The site considered here asks a binder to cover exposed hydrophobic side chains while accommodating the charges beside them. It belongs to a bacterial thioredoxin-like fold domain-containing protein. A helix mixes leucine and isoleucine with acidic residues, the following loop presents a methionine, a leucine and polar backbone groups, and a lysine lies nearby.

Target sequence: MEIKILGPGCPKCKALYKAVTETVEEMGVSADVKKVEKLDEIIEAGVMLTPGLIINGKVKVTGKVPGKEDIKKYIQQEI

The binder is an antibody Fv with this starting sequence: VH: QVQLVQSGAEVKKPGASVKVSCKAFGYDFTMYFMHWVRQAPGQGLEWVGWIAARNGITNYAQKFQGRVTMTRDTSISTAYMELSRLRSDDTAVYYCARTTVGAPRLDIWGQGTMVTVSS VL: DIQMTQSPSSVSASVGDRVTIACRASESIDSEVNWYQQRPGKAPQLLIYAASSLHSGVPSRFSGSGSGTDFTLTINSLQPEDFATYYCQQYITERLTFGGGTKLEIK

Modelled complex:
């Protein structure tokens, strides 16, 4: 499972990274969690609002930090 | 100078299509998103959609899904919006406006293109 | 999609007056609101972003406030060039929506 956190390192971007990392650990899921911070790469992914959450190439959320239960749902959708 | 310059006014009949152009000057076109926003006479602003200039990924308002196609040509820094199966309530001024990633503000607008749909 | 409701739809005021325009979102949008000014026959221009930040070159008589669902644009000491239509616009999602507009007219 590949999880990407897209954003230039803003406060919401950092919050999303922490929340996803904690949720992955809590669920015991094997995932490769990456940050994507370069603007050209973020634009290439078609994400206008940061932070972006992409799991297995599918955009789950943009522009906000979802709650833990929503993050669990997004991860479960890709199992 | 940073600016967006749009194509001229169009008069169309119901059932036809229209393609509006928006040429960008003074900035790196490929680092921005281009939005299209329309305004019917005497009415408010209505978002139509956006295109990522770098790779052409689009996002359309549900109302226009299936009738709108947004494209761009990076070699001439130009975005296009095509609206098909025109009807009289598509009569509006169509604006292009830009934003960058993570900066969700429409800071530069084109002058607008009047599209009139009448029989 | 998120509905943005502006009130009033129009307001009459005099030069020098203080005017407040309201915008309400159908659900919480944090502070993800922009405000635009549109003078008659012209394209809209950005005034305020992120609910309260002034865009470059915008006079300090303009201010924005609010969070959650309720937002306001305030114009202190109204000037002749401020008679225009004002729009709020949410960006909590990538599918943007505008308020219906508030027309500010000379009394």
């Amino acid at each position: 499972m590949e999880i990407k956190i897209l954003g230039p390192g803003c406060p919401k971007c950092k919050a999303l990274y922490k929340a996803v990392t904690e949720t992955v650990e809590e669920m015991g899921v094997s995932a490769d969690v990456k940050k994507v911070e370069k603007l050209d790469e973020i634009i290439e992914a078609g994400v206008m609002l940061t932070p972006g959450l992409i799991i297995n190439g599918k955009v789950k959320v943009t522009g906000k930090v979802p709650g833990k239960e929503d993050i669990k749902k997004y991860i479960q959708q890709e199992i | 100078q940073v600016q967006l310059v749009q194509s001229g006014a169009e008069v169309k009949k119901p059932g036809a299509s229209v393609k509006v152009s928006c040429k960008a000057f003074g900035y790196d076109f490929t680092m921005y998103f281009m939005h299209w926003v329309r305004q019917a006479p005497g009415q408010g602003l209505e978002w139509v959609g956006w295109i990522a200039a770098r790779n052409g990924i689009t996002n359309y308002a549900q109302k226009f899904q299936g009738r709108v196609t947004m494209t761009r040509d990076t070699s001439i820094s130009t975005a296009y919006m095509e609206l098909s199966r025109l009807r009289s309530d598509d009569t509006a001024v169509y604006y292009c406006a830009r934003t960058t990633v993570g900066a969700p503000r429409l800071d530069i607008w084109g002058q607008g293109t009047m599209v009139t749909v009448s029989s | 999609d998120i509905q943005m409701t502006q009130s009033p739809s129009s307001v009459s005021a005099s030069v020098g007056d203080r005017v407040t325009i309201a915008c309400r979102a159908s659900e919480s949008i944090d502070s993800e609101v922009n405000w635009y000014q549109q003078r008659p026959g012209k394209a809209p221009q950005l005034l305020i972003y992120a609910a309260s930040s002034l865009h470059s070159g915008v006079p300090s008589r303009f201010s924005g406030s609010g969070s959650g669902t309720d937002f306001t644009l305030t114009i202190n000491s109204l000037q002749p060039e401020d008679f225009a239509t004002y729009y709020c616009q949410q960006y909590i999602t990538e599918r943007l929506t505008f308020g219906g507009g508030t027309k500010l007219e000379i009394k």

HC and LC mark the binder's heavy and light chains, and residues are numbered sequentially along each chain, not by an antibody numbering scheme. Every structure and every judgment about binding here comes from computation, not from experiment. Each mutant is compared with the parent sequence, meaning the best design at that point.

In the starting complex, target M48 is surrounded by HC F33, H35, W50, T99 and V101, together with LC E94. Residues from all three HC loops meet the target helix, and LC E32 forms a salt bridge with target K12.

The first mutant, HC W50→H in CDR-H2, leaves predicted affinity about where it was. Tryptophan rests against target M48, and histidine does the same, although HC F33 loses its contact with target I43. A smaller ring appears sufficient on this side of the methionine. The parent sequence keeps its tryptophan.

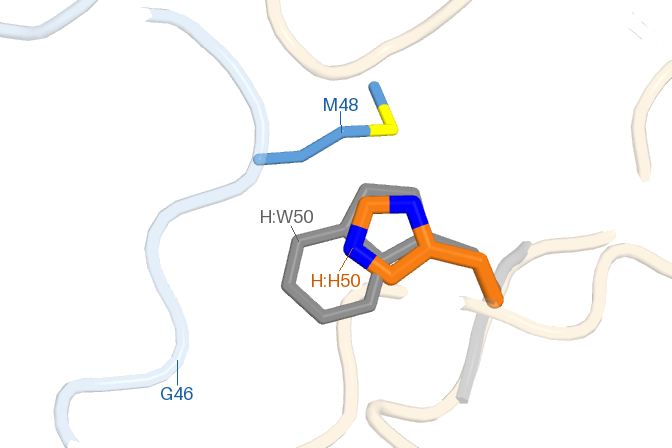
HC W50→H beside target G46 and M48, with the old side chain in gray, the new one in orange and target residues in blue. These views use one predicted model apiece and draw its polar contacts as dashes; the text goes by what most predictions agree on, which may be fewer bonds.

With HC V101→L in CDR-H3, predicted affinity falls. Valine contacts target I42, I43 and M48, and leucine keeps these partners while also reaching target L39. Elsewhere, however, HC F33, N55 and I57 lose their packing against target I43, E44 and G46, respectively. The longer side chain may fit less comfortably against the helix, though the contacts alone do not establish the cause. Valine stays.

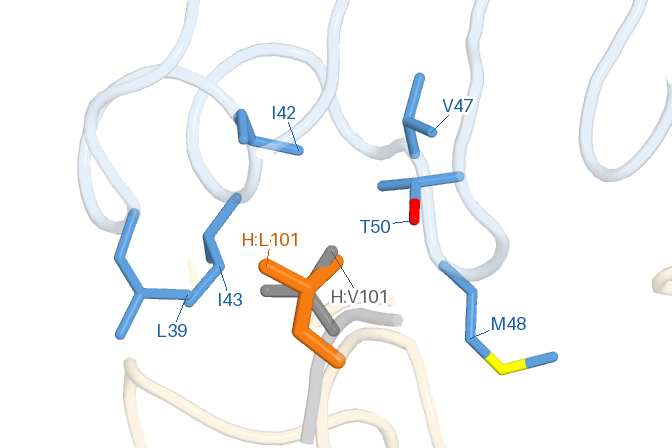
HC V101→L among target L39, I42, I43, V47, M48 and T50.

The CDR-L3 edit LC E94→I gives a mutant about as likely to bind as the parent sequence, by the model. Glutamate hydrogen-bonds to the backbone of target M48 and L49 and lies against both residues and target T62. Isoleucine retains only the L49 contact, and the same HC F33, N55 and I57 packing disappears as in the previous mutant. The contacts do not explain why these losses cost so little. The edit is not carried forward.

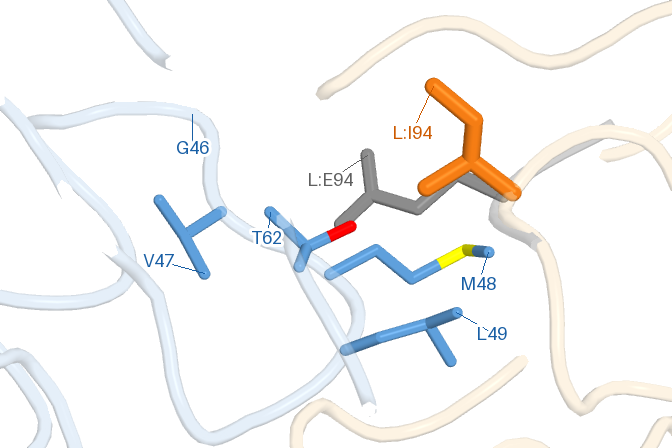
LC E94→I near target G46, V47, M48, L49 and T62.

In CDR-H1, HC M31→W makes no appreciable difference to predicted affinity. Methionine covers target L39 and I43, and the broader tryptophan extends to target D40 as well. Once again, HC F33, N55 and I57 give up packing contacts. The added surface may simply offset those losses, and methionine remains in the parent sequence.

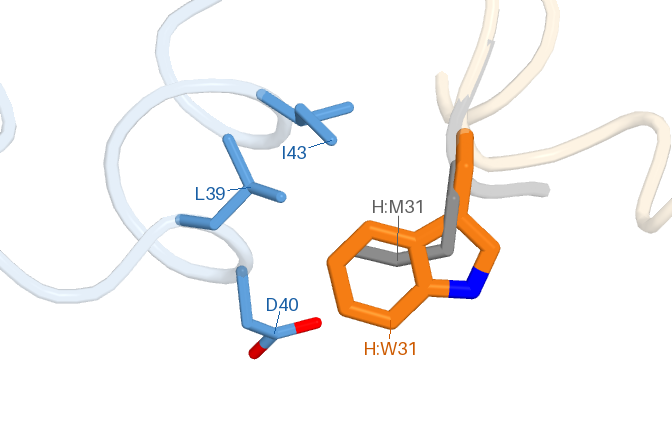
HC M31→W alongside target L39, D40 and I43.

HC R54→N, in CDR-H2, makes the Fv less likely to bind, by the model. Arginine lies along target D40, I43 and E44, whereas the shorter asparagine reaches only I43 and E44. The edit also removes a positive charge from beside two acidic side chains, which is a plausible reason for the decline. Arginine is retained.

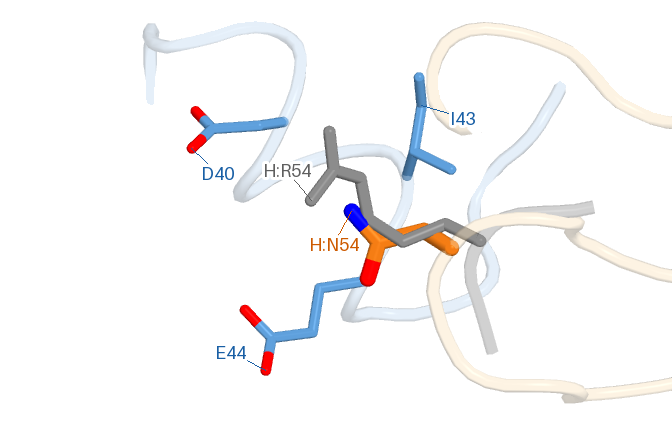
HC R54→N facing target D40, I43 and E44.

At the same position, HC R54→K holds predicted affinity roughly level. Of arginine's partners, lysine keeps only target I43, so it touches less of the helix than asparagine does and yet fares better. The comparison suggests that positive charge matters more here than close packing, since electrostatic attraction can act without direct contact. The parent sequence is unchanged.

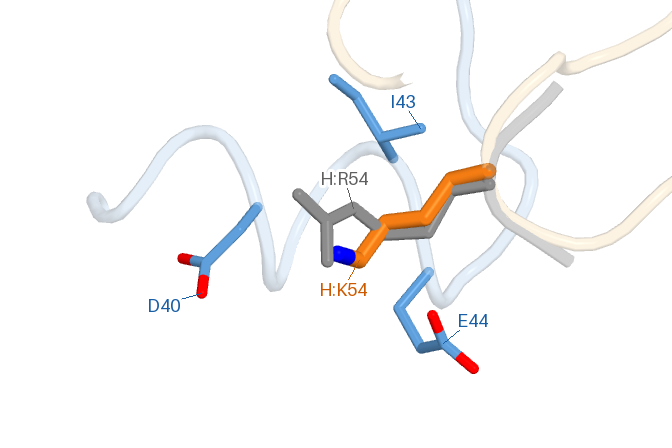
HC R54→K with target D40, I43 and E44.

The CDR-H3 edit HC T99→S has little effect on predicted affinity. Threonine sits against target M48, while serine, lacking the methyl group, hardly reaches it. Further along the loop, HC G102 gains a backbone-to-backbone hydrogen bond with target T50, which may compensate. Threonine stays in place.

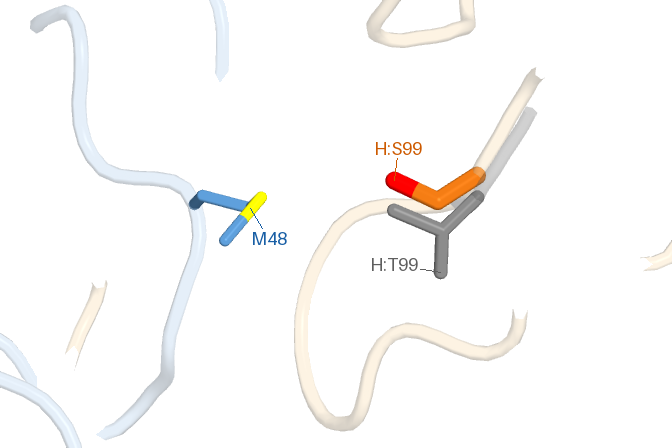
HC T99→S beside target M48.

Predicted affinity rises with the CDR-H2 edit HC N55→V. Asparagine touches target E44 and hydrogen-bonds to its backbone. Valine preserves the touch but cannot form the bond, and HC F33 and I57 lose their contacts with target I43 and G46. Nothing in these changes directly accounts for the gain. One possibility is that the amide's hydrogen bond does not repay the cost of stripping away its water, a cost valine largely avoids. HC V55 enters the parent sequence.

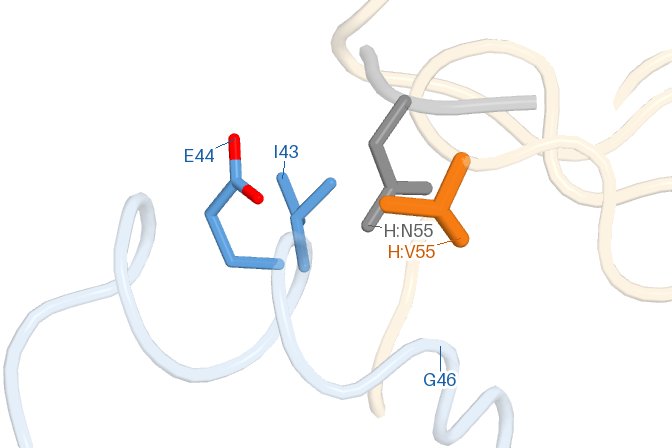
HC N55→V next to target I43, E44 and G46.

On this new background, HC A52→T in CDR-H2 is neither more nor less likely to bind, by the model. Alanine has no consistent target contact, and threonine only grazes target I43 and G46. Around it, HC M31 and R54 gain contact with target D40 and HC F33 regains target I43, while HC V101 loses target M48. The rearrangement seems to bring no net benefit, so alanine stays.

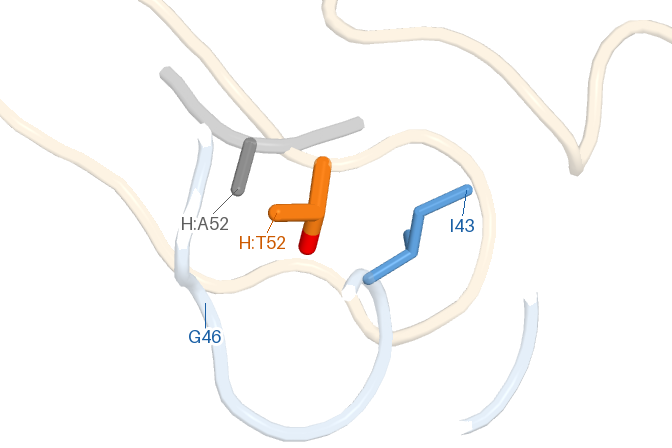
HC A52→T near target I43 and G46.

The mutant HC T100→F, in CDR-H3, is more likely to bind, by the model. Threonine makes only glancing contact with target M48, whereas phenylalanine settles against target L39 on the helix. HC V101 and P104 both lose contact with target M48, and a salt bridge between LC D30 and target K12 disappears. Covering an exposed leucine with an aromatic ring apparently outweighs those losses. The parent sequence now carries HC N55→V/T100→F.

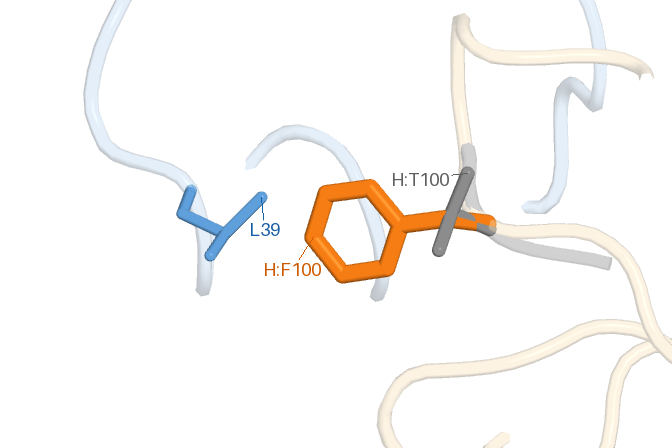
HC T100→F beside target L39.

LC I92→V in CDR-L3 leaves predicted affinity essentially unchanged. Both side chains merely brush target L49, and no other contacts shift. Removing one methylene group at the fringe of an interface can be expected to matter little. Isoleucine is kept.

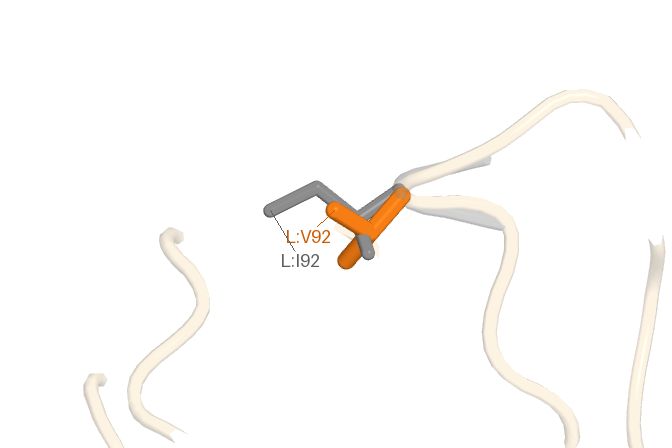
LC I92→V, with no target residue close enough to be drawn.

With HC F33→M in CDR-H1, predicted affinity holds about steady. Phenylalanine spans target G46, V47 and M48, while methionine meets only M48. HC H35 loses its contact with target M48, but LC L96 gains one, and HC V101 picks up target I42 and V47. A flexible nonpolar side chain seems an adequate substitute when its neighbors adjust. The parent sequence keeps phenylalanine.

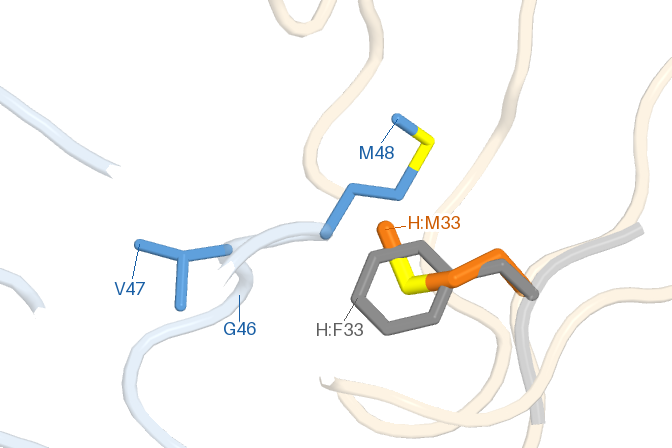
HC F33→M near target G46, V47 and M48.

For HC F33→K, predicted affinity falls sharply. The model can no longer place the Fv on the target with confidence, so there are no reliable contacts to compare with those of phenylalanine at target G46, V47 and M48. A likely reason is the cost of burying a charge against this nonpolar stretch of loop. The edit is dropped.

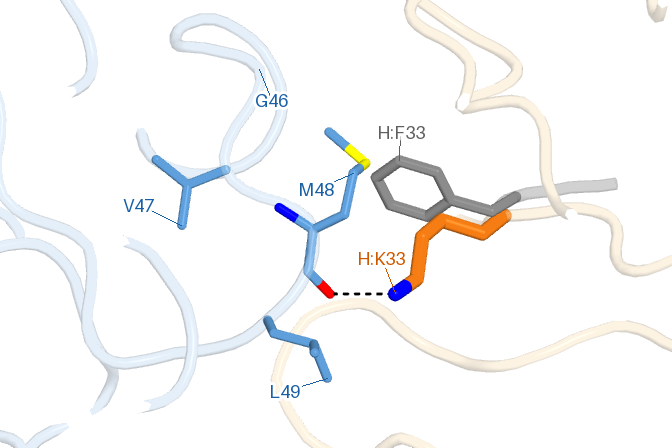
HC F33→K with target G46, V47, M48 and L49.

Back in CDR-L3, LC E94→L yields a mutant far less likely to bind, by the model. Leucine still lies against target M48 and L49, but it gives up glutamate's hydrogen bonds to their backbone, along with the packing and hydrogen bond that glutamate now makes with target T62. HC V101 gains contact with target L39 and M48. Polar groups left without a partner could contribute to the drop, but cannot be the whole explanation, because isoleucine also lacks these bonds and is tolerated in the starting sequence. Side-chain shape or the changed background may matter too. Glutamate stays.

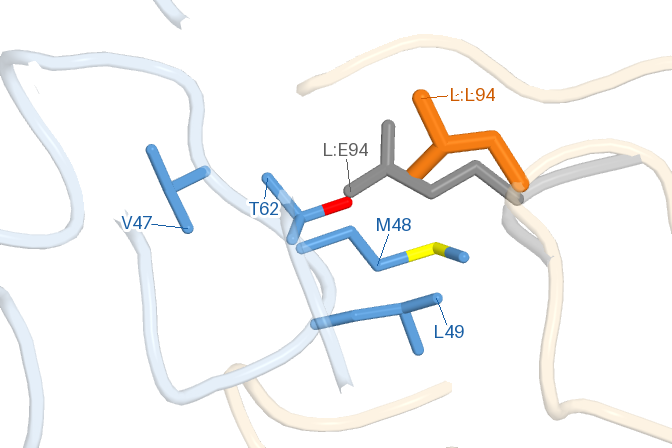
LC E94→L beside target V47, M48, L49 and T62.

HC F33→H lowers predicted affinity. Histidine keeps the contact with target M48 and hydrogen-bonds to the backbone of target V47, but lacks phenylalanine's packing against G46 and V47. HC F100 also loses target L39, while HC P104 regains target M48 and LC D30 recovers its salt bridge with target K12. Taken with methionine and lysine, this suggests that the position depends more on nonpolar character than on a ring. Phenylalanine is retained.

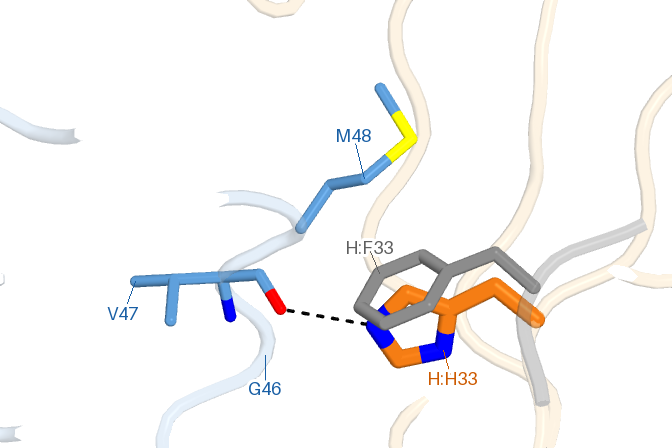
HC F33→H alongside target G46, V47 and M48.

The mutant LC E94→W is less likely to bind, by the model. Where glutamate packs against and hydrogen-bonds with target M48, L49 and T62, tryptophan only skims all three. The bulky indole probably cannot nestle against the loop as the carboxylate does. The parent sequence remains as it is.

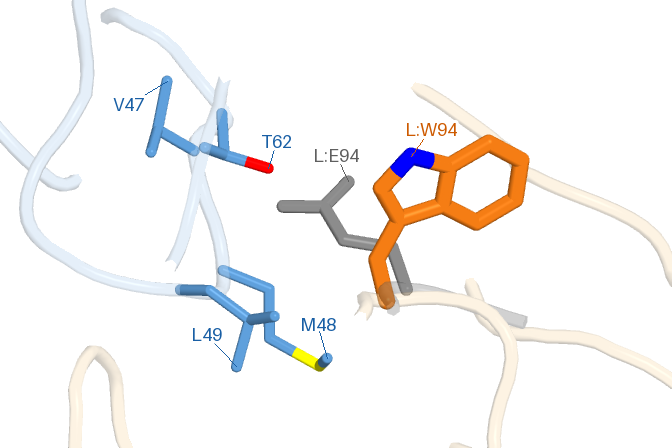
LC E94→W near target V47, M48, L49 and T62.

With HC G102→L in CDR-H3, predicted affinity rises. Glycine contributes a backbone-to-backbone hydrogen bond with target M48. Leucine gives that up and lays its side chain against target P8 and L39, while neighboring HC V101 gains contact with target I42, V47 and M48. The wider hydrophobic coverage appears to be worth more than the lost bond, and the edit is kept.

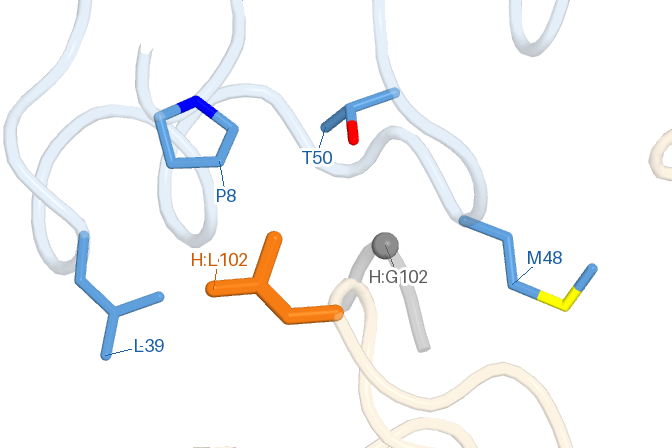
HC G102→L among target P8, L39, M48 and T50.

The best design of the series is therefore HC N55→V/T100→F/G102→L, with the light chain unchanged. It is far more likely to bind than the starting Fv, by the model, and its interface is predicted with confidence.

Final sequence: VH: QVQLVQSGAEVKKPGASVKVSCKAFGYDFTMYFMHWVRQAPGQGLEWVGWIAARVGITNYAQKFQGRVTMTRDTSISTAYMELSRLRSDDTAVYYCARTFVLAPRLDIWGQGTMVTVSS VL: DIQMTQSPSSVSASVGDRVTIACRASESIDSEVNWYQQRPGKAPQLLIYAASSLHSGVPSRFSGSGSGTDFTLTINSLQPEDFATYYCQQYITERLTFGGGTKLEIK

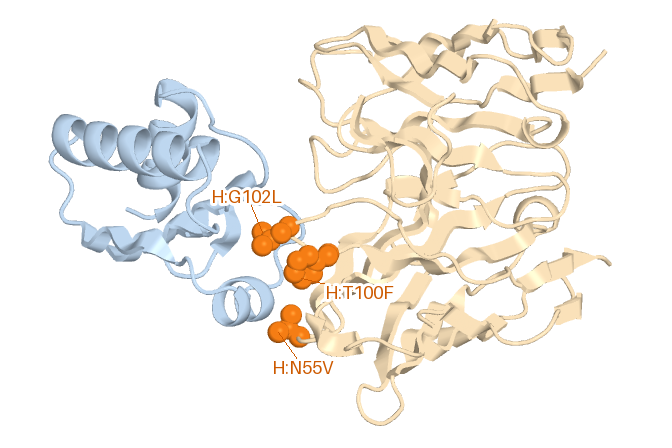
The whole final complex, with the target in pale blue, the binder in pale orange and the side chains that differ from the start as orange spheres.

The predictions favor a binder that covers the target's helix and adjoining loop with well-fitted nonpolar side chains. In CDR-H3, that means an aromatic ring at HC 100 against target L39, leucine at HC 102 across target P8 and L39, and a compact valine rather than leucine at HC 101. Target M48 is enclosed with help from HC F33, H35 and W50. HC 33 does best with phenylalanine or methionine, and polarity there, above all the charge of lysine, is to be avoided.

Around this core, the predictions favor a positive side chain at HC 54, facing target D40 and E44, and valine over asparagine at HC 55. Glutamate is the safest choice at LC 94, where it bonds to the target's loop backbone and T62, while tryptophan and especially leucine are costly. LC D30 and E32 pair with target K12, although no mutant tests their worth. Hydrogen bonds need not all be preserved: at HC 55 and 102, the model prefers a nonpolar side chain even at the price of a bond to the target's backbone.